The target is RNA 2',3'-cyclic phosphodiesterase from Caldisericota.

Target sequence: MRLFIALKTTLYEDELFEIENKLKPLFRDVKWVDKQNLHVTLKFLGEFKESLLKELQNVVKESLNYFNPFSFSISGISGFPDISSARVLFFSINDPEKTIEKAIKGVDVAVERFGIQREKSYVPHITFGRVKNGQADLSRFNFDKFNLNVSASGIILFESILRSEGPIYKEIFEFEFISK

Starting antibody Fv: VH: EVQLLESGGGLVQPGGSLRLSCAASGFTFDDYGMSWVRQAPGKGLEWVSSINYNGYLTYYADSVKGRFTISRDNSKNTLYLQMNSLRAEDTAVYYCARHISKRRSYDYGMDVWGQGTTVTVSS VL: QAVLTQPASLSASPGASASLTCTLRSGINVGGKVIYWYQQKPGSPPQYLLRYLSDSNKQQGSGVPSRFSGSKDASANAGILLISGLQSEDEADYYCMIWHSGSNVFGGGTKLTVL

Predicted starting complex, target first:
């Protein structure tokens, strides 16, 4: 199974997709993310043995059992490796307490026991496009300001099913953060 | 106007089976999760089962696990509850309810309720 | 112990306020739980009133009067439904609910009498 872990959020899919749609005429050779597939990833797990799902669920739950529900904001557009030469286009996240980074690190460490490589960087973001050829320069455009306040209440484990039209994400399990 | 209409209730013997249906109208059914909630005569509300908007996540009360199956047909705007191995304690009015959450917002509170259908399990 | 505990009954006078409590079991902290409130009149299905997580994350049900409001008492580990300016039509059963460990969990309900 091809798996990833994402935040359980009140994501503003319609508002974010409207912003994405305004960008489509400005760039060529971008694979745009469908509205329903916008998410905040905690960890990509890659190909994962189905027989280990119960152990995975327990390990991830333990790594995050001290988290409370929290809020963050989505405000801005950027890219990796940088805004002027981007190959990955994303919505920027403002999380001053670095709660998402802590969650990403907690999961990253917890799943290492399954042979999954540690991440080099823990930058929270919402990918909305991937440049197919070359790079995109987002810095040459002046985008409207936006600020969306989002609640995070837990995590969801997704299976990514690859199709020619793009991936389908299937929810496998979820759990909520326990308030302390 | 948002409407939910349950059907399929009736009188059945212990060990028997029934299939409840909930016809939805006035909203985009495949954007919303759904639940079944029951109420025994003179008793409070008891949650039975929930299903998310695309059907991939299902949840059951311990009292019904292995006996009841929630499902949905988004092409027919219909929620189902297959009830097997019925017991006297399953006697209740069964309500279907729409979740507050749209798609992956994952709010399992229920903002729209049907009128209910009565299931009586008696020998 | 029950996950949610509500007093079985509560009485208040017309025009007064009623404060209905929903106490969470030890080991479940109210601060992180969205508390949902439902009203049910005899012979009718339940109706959604509101949900409350915090003052910045709450929702009033469609057509529900502003005299219904939600809050929390952290020291009592309880959700609170406040009904101000009580009217005779507010006489009903009131249920709280949370989503917990893959389940919707209802309280036992409070019968509110307006005398």
């Amino acid at each position: 199974m091809r798996l990833f872990i994402a935040l359980k959020t009140t994501l503003y899919e319609d508002e974010l997709f409207e912003i994405e749609n305004k960008l489509k005429p400005l760039f060529r050779d971008v694979k745009w993310v469908d509205k329903q597939n916008l998410h905040v990833t905690l960890k990509f797990l890659g190909e994962f043995k189905e027989s280990l799902l119960k152990e995975l669920q327990n390990v991830v739950k333990e790594s995050l059992n001290y988290f409370n529900p929290f809020s963050f904001s989505i405000s801005g557009i950027s890219g990796f490796p940088d805004i002027s030469s981007a190959r990955v286009l994303f919505f920027s996240i403002n999380d001053p307490e670095k709660t998402i980074e802590k969650a990403i690190k907690g999961v990253d460490v917890a799943v290492e026991r399954f042979g999954i490589q540690r991440e080099k960087s823990y930058v929270p973001h919402i990918t909305f496009g991937r440049v197919k050829n070359g790079q995109a320069d987002l810095s040459r455009f002046n985008f409207d300001k936006f600020n969306l306040n989002v609640s995070a209440s837990g995590i969801i484990l997704f299976e990514s099913i690859l199709r020619s039209e793009g991936p389908i994400y299937k929810e496998i399990f979820e759990f909520e953060f326990i308030s302390k | 106007e948002v409407q939910l209409l349950e059907s399929g209730g009736g009188l059945v013997q212990p060990g028997g089976s029934l299939r409840l249906s909930c016809a939805a109208s006035g909203f985009t059914f495949d954007d919303y999760g759904m639940s079944w909630v029951r109420q025994a005569p003179g008793k409070g509300l008891e949650w039975v089962s929930s299903i998310n908007y695309n059907g991939y996540l299902t949840y059951y009360a311990d009292s019904v696990k292995g006996r009841f199956t929630i499902s949905r047909d988004n092409s027919k705007n219909t929620l189902y509850l297959q009830m097997n191995s019925l017991r006297a304690e399953d006697t209740a009015v069964y309500y279907c309810a729409r979740h507050i959450s749209k798609r992956r917002s994952y709010d399992y509170g229920m903002d729209v309720w049907g009128q209910g259908t009565t299931v009586t399990v008696s020998s | 112990q029950a996950v949610l505990t509500q007093p079985a009954s509560l009485s208040a006078s017309p025009g007064a306020s009623a404060s209905l409590t929903c106490t969470l079991r030890s080991g479940i902290n109210v601060g992180g739980k969205v508390i949902y409130w439902y009203q049910q009149k005899p012979g009718s299905p339940p109706q959604y009133l509101l949900r409350y997580l915090s003052d910045s994350n709450k929702q009033q049900g469609s057509g529900v009067p502003s005299r219904f409001s939600g809050s929390k008492d952290a020291s009592a580990n309880a959700g609170i439904l406040l009904i101000s300016g009580l009217q005779s039509e507010d006489e009903a059963d009131y249920y709280c609910m949370i989503w917990h460990s893959g389940s919707n969990v209802f309280g036992g309900g409070t019968k509110l009498t307006v005398l």

The structures and binding changes described here are all computed predictions, not measurements.

Round 1 makes the heavy-chain substitution Y53K in CDR-H2 (residues are numbered sequentially along each chain). Tyr53 only grazes target Glu171. Predicted affinity decreases sharply, and the starting design remains the running best. The variant cannot be placed reliably on the target. So slight a contact does not explain the loss, though the ring may help shape the loop.

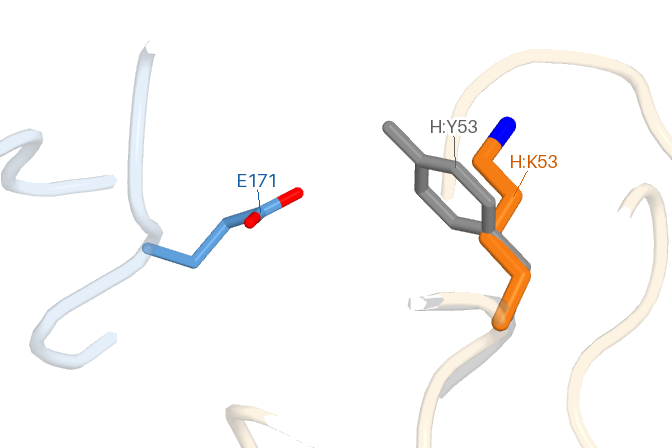
Heavy-chain Y53K is overlaid on the earlier pose near target Glu171, with the old side chain gray, the new one orange and the target blue. Each close-up shows one of several predicted models, with close polar atoms joined by dashes; only those that persist from model to model count as bonds in the text.

Round 2 makes light-chain W99R in CDR-L3, where Trp99 rests against target Glu176. The substitution is predicted to stabilize the complex greatly and is carried forward. Arg99 keeps that packing and forms salt bridges with target Glu174 and Glu176, which probably outweigh the nearby positive charge of target Lys8. Elsewhere, heavy-chain Ser105 gains a hydrogen bond to the backbone of target Leu11, and light-chain Asn29 gains hydrogen bonding to target Ser179. Heavy-chain Tyr106 and Tyr108 lose their packing against target Glu171 and Glu174, respectively.

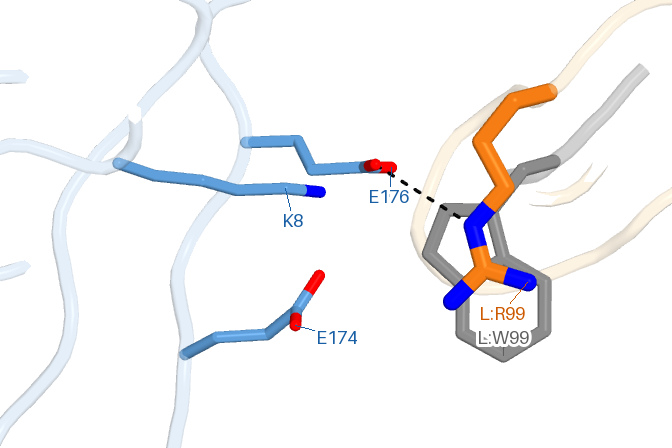
Light-chain W99R is shown with target Lys8, Glu174 and Glu176.

Round 3 tries heavy-chain R104Y in CDR-H3. Arg104 forms a salt bridge with target Glu171, lies against target Phe158 and hydrogen-bonds to the target backbone at Gln36 and Tyr169. The change is expected to hurt badly and is dropped. No dependable binding mode emerges. Tyrosine offers a flat face for packing, but it probably cannot replace the charge and hydrogen-bond donors of the guanidinium group.

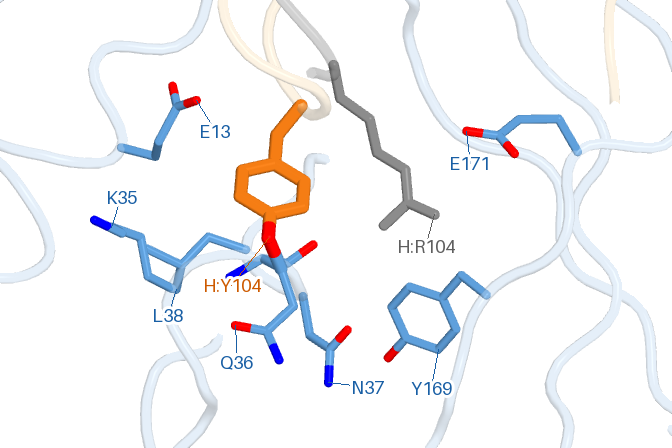
Heavy-chain R104Y appears among target residues including Gln36, Tyr169 and Glu171.

Round 4 makes heavy-chain Y106F, also in CDR-H3. Tyr106 sits against target Lys8 and Ile156 and hydrogen-bonds to target Glu171. Predicted affinity falls far below that of the running best, so tyrosine stays. The variant's contacts are uncertain. Phenylalanine lacks only the hydroxyl, which suggests that the bond to the glutamate matters a great deal.

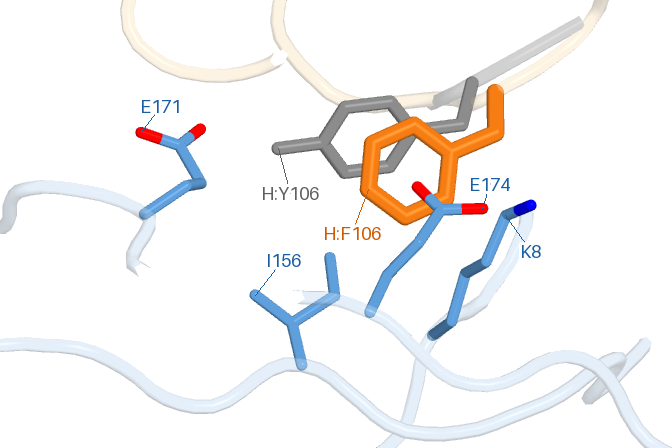
Heavy-chain Y106F is laid onto the earlier pose beside target Lys8, Ile156, Glu171 and Glu174.

Round 5 tries heavy-chain Y106S, replacing the side chain that touches target Lys8, Ile156 and Glu171. This is predicted to destabilize the complex severely and is not kept. No clear placement results. Serine has a hydroxyl but is much shorter, so the position seems to need both the hydroxyl and the ring that holds it within reach of the glutamate.

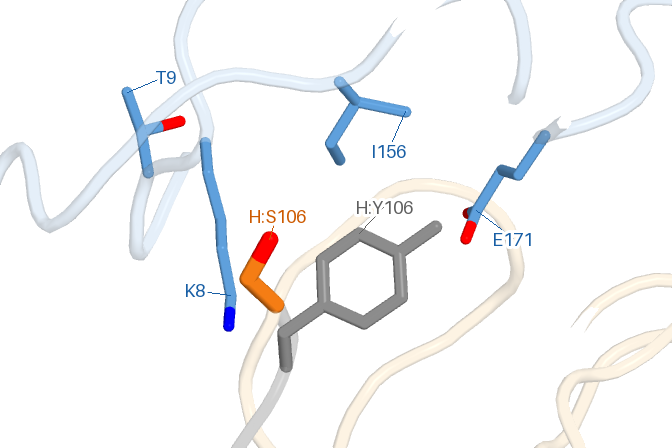
Heavy-chain Y106S is shown with target Lys8, Thr9, Ile156 and Glu171.

In round 6, heavy-chain R104Q replaces the arginine that links target Gln36, Phe158, Tyr169 and Glu171. A large decrease in predicted affinity leaves the running best unchanged. Where the variant would sit is unclear. Glutamine can still donate hydrogen bonds, but it is shorter and neutral, so polarity alone is apparently not enough.

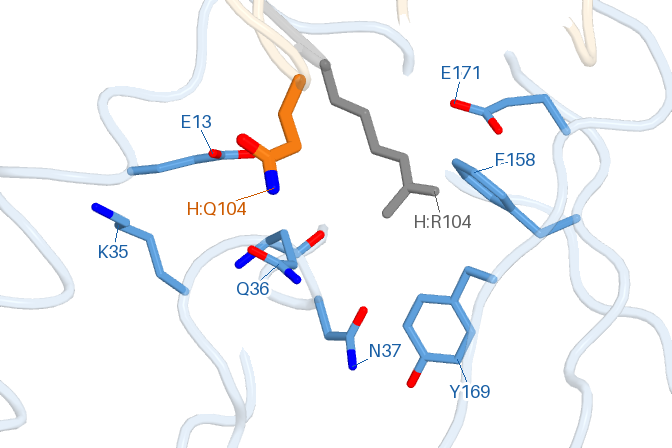
Heavy-chain R104Q is overlaid on the earlier pose near target Gln36, Phe158, Tyr169 and Glu171.

Round 7 tests heavy-chain R104S, removing the same salt bridge to target Glu171 and the bonds to the target backbone. The substitution is expected to hurt greatly and is set aside. The modelled complex is too uncertain to read, but serine is probably too short to reach the arginine's partners.

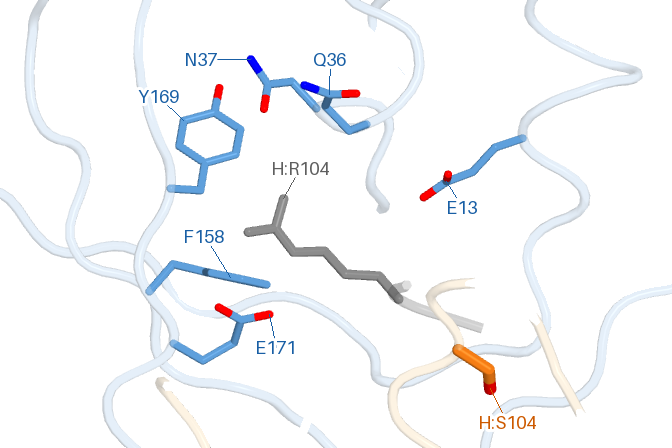
Heavy-chain R104S is laid onto the earlier pose with target Gln36, Phe158, Tyr169 and Glu171.

Round 8 makes heavy-chain Y59N in CDR-H2, where Tyr59 leans on target Glu174 and hydrogen-bonds to it. Predicted affinity increases, and the variant becomes the running best. Asn59 keeps the hydrogen bond with less bulk. Elsewhere in the heavy chain, Leu57 gains packing against target Glu174, while Tyr108 loses its hydrogen bond to that residue. Heavy-chain Lys102 and Arg103 gain salt bridges with target Asp14 and Glu13, respectively. The smaller side chain may let the loops settle more favorably.

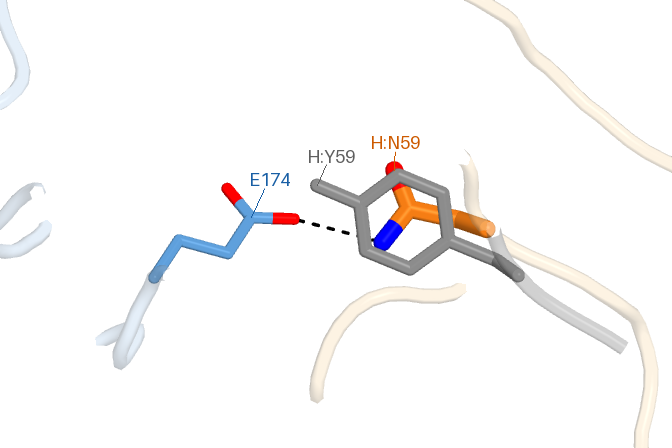
Heavy-chain Y59N is shown beside target Glu174.

Round 9 tries heavy-chain R104I. In the running best, Arg104 keeps its earlier contacts and also hydrogen-bonds to target Asn37 and, through its own backbone, to target Glu13. The complex is predicted to be much less stable, so arginine is retained. No trustworthy arrangement is found. A branched hydrocarbon side chain probably leaves the polar groups of this site unsatisfied.

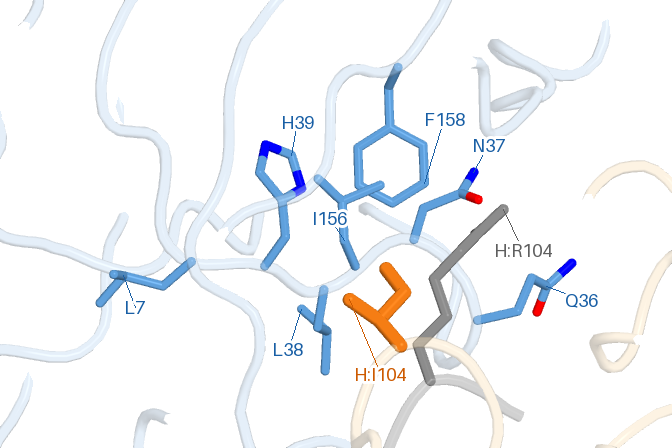
Heavy-chain R104I appears among target residues including Gln36, Asn37, Ile156 and Phe158.

Round 10 makes light-chain G27A in CDR-L1, where Gly27 just brushes target Ser179 and Lys180. Predicted affinity is essentially unchanged, and the substitution is not adopted. Ala27 makes equally faint contact, and heavy-chain Leu57 loses its packing against target Glu174. An added methyl at the rim seems to matter little.

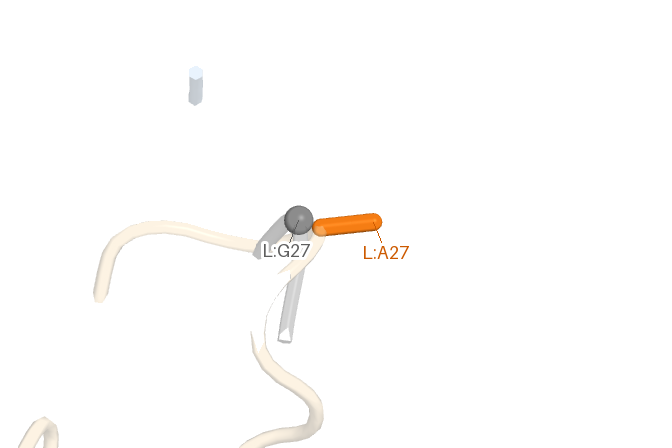
Light-chain G27A is shown with no target residue close enough to draw.

Round 11 tests heavy-chain N59R, replacing the asparagine that hydrogen-bonds to target Glu174. The change is expected to hurt, and Asn59 stays. Arg59 does lie against the glutamate and form a salt bridge with it, so the contacts alone do not explain the result. Its bulk may be a drawback, and its charge may add little because light-chain Arg99 already pairs with that glutamate.

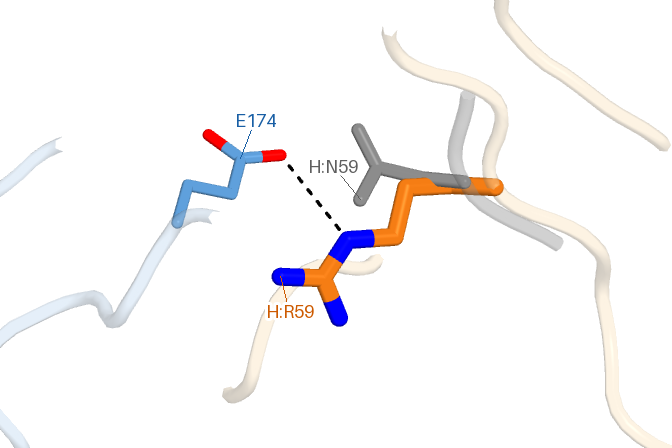
Heavy-chain N59R is shown beside target Glu174.

Round 12 makes heavy-chain L57W in CDR-H2, where Leu57 nestles against target Glu171 and Glu174. Predicted affinity drops steeply, and the running best stands. The variant has no well-defined position on the target. The large indole may crowd the glutamates on which several other binder residues depend.

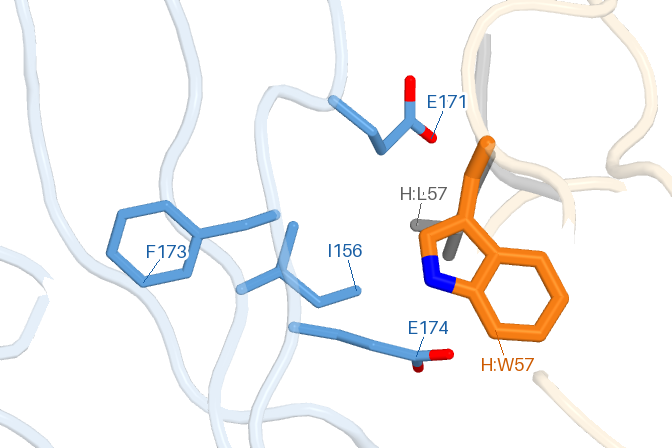
Heavy-chain L57W is overlaid on the earlier pose with target Ile156, Glu171, Phe173 and Glu174.

In round 13, heavy-chain R104G removes the side chain that reaches target Gln36, Asn37, Phe158, Tyr169 and Glu171. This is predicted to destabilize the complex greatly and is discarded. New contacts cannot be assigned reliably. Glycine may loosen the loop, but the similar results with tyrosine, glutamine, serine and isoleucine point to the loss of arginine's combined reach, charge and hydrogen bonding.

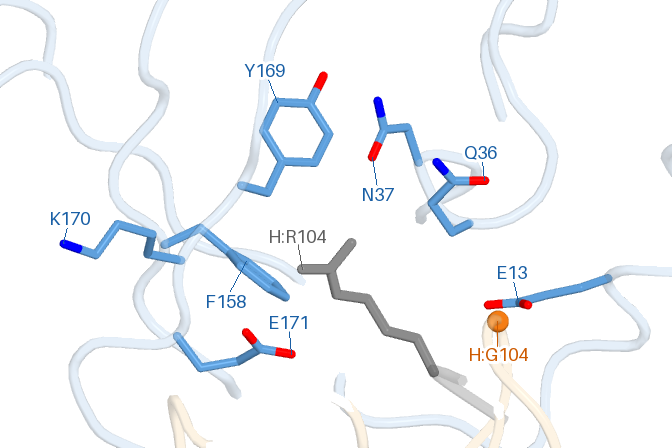
Heavy-chain R104G is laid onto the earlier pose near target Gln36, Asn37, Phe158, Tyr169 and Glu171.

Round 14 tries heavy-chain R103Y in CDR-H3. Arg103 forms salt bridges with target Glu13 and Asp14 and lies against target Gln36 and the like-charged Lys35. The substitution is expected to hurt severely, so it is left out. The prediction gives no convincing placement. Pairing with the acidic residues is probably worth more than any relief from repulsion by the lysine.

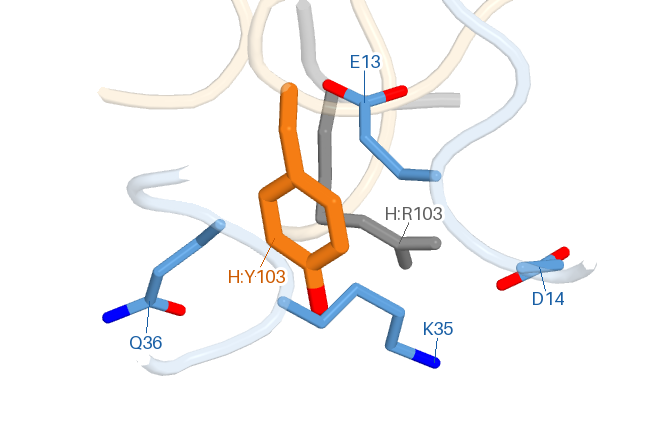
Heavy-chain R103Y is shown with target Glu13, Asp14, Lys35 and Gln36.

Round 15 makes heavy-chain N59G, removing the amide that bonds to target Glu174. Predicted affinity decreases, and asparagine is kept. Gly59 has no lasting contact with the target. Heavy-chain Tyr108 regains its hydrogen bond to target Glu174, while heavy-chain Arg103 gains packing against target Glu13 but loses its salt bridge with target Asp14. Taken with tyrosine and arginine, this suggests that the position favors a compact side chain that can still hydrogen-bond.

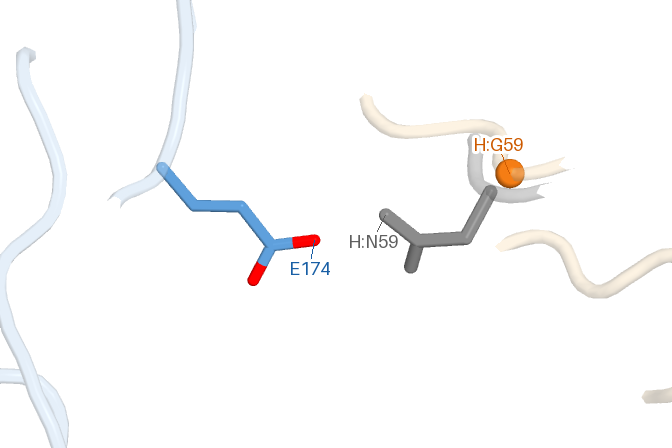
Heavy-chain N59G is shown beside target Glu174.

Round 16 tests light-chain S56G in CDR-L2, where Ser56 does not touch the target consistently. The change is expected to be about neutral and is not carried forward. Gly56 makes no persistent contact either, which probably explains the lack of effect.

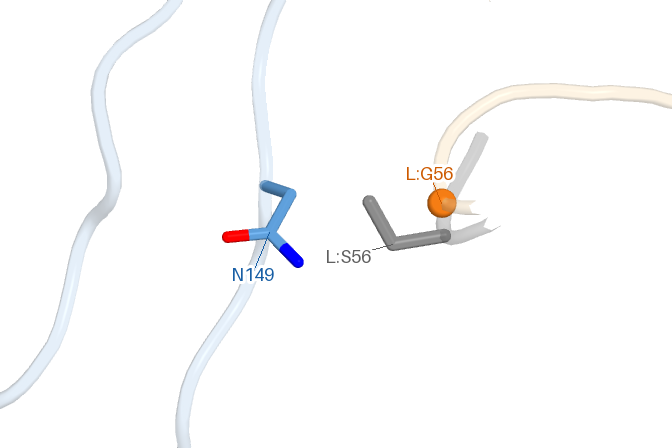
Light-chain S56G is shown near target Asn149.

The best design overall comes from round 8 and carries light-chain W99R and heavy-chain Y59N. Its predicted affinity is far above that of the starting design, and its interface is modelled with confidence.

Final antibody Fv: VH: EVQLLESGGGLVQPGGSLRLSCAASGFTFDDYGMSWVRQAPGKGLEWVSSINYNGYLTNYADSVKGRFTISRDNSKNTLYLQMNSLRAEDTAVYYCARHISKRRSYDYGMDVWGQGTTVTVSS VL: QAVLTQPASLSASPGASASLTCTLRSGINVGGKVIYWYQQKPGSPPQYLLRYLSDSNKQQGSGVPSRFSGSKDASANAGILLISGLQSEDEADYYCMIRHSGSNVFGGGTKLTVL

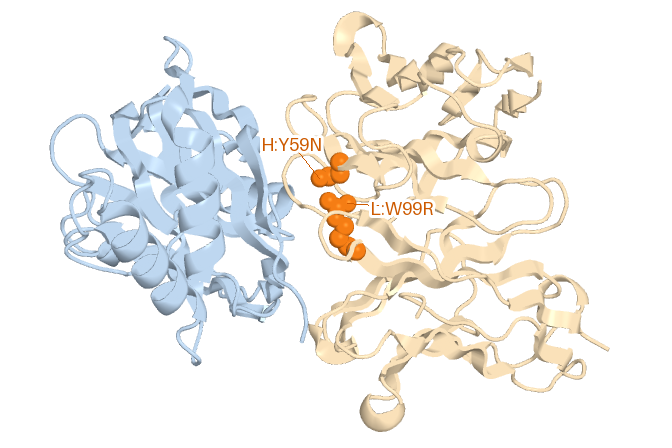
The whole final complex is shown with the target pale blue, the binder pale orange and the side chains that differ from the start as orange spheres.

The predictions favor a binder that meets this target's acidic residues with well-placed positive charges and hydrogen-bond donors. Heavy-chain CDR-H3 carries much of the interface, with Arg103 facing target Glu13 and Asp14, Arg104 joining target Glu171 to the backbone at Gln36 and Tyr169, and Tyr106 supplying a ring for target Lys8 and Ile156 and a hydroxyl for Glu171. Around target Glu174 and Glu176, the favored residues are arginine at light-chain 99, a compact, polar asparagine at heavy-chain 59 and a moderately sized leucine at heavy-chain 57.

The predictions argue against replacing those CDR-H3 residues, putting tryptophan at heavy-chain 57, or making heavy-chain 59 either bulky or bare. Positive charge is not favored everywhere, since lysine in place of heavy-chain Tyr53 and arginine in place of heavy-chain Asn59 are both expected to hurt. Small changes at the peripheral light-chain positions 27 and 56 are predicted to make little difference.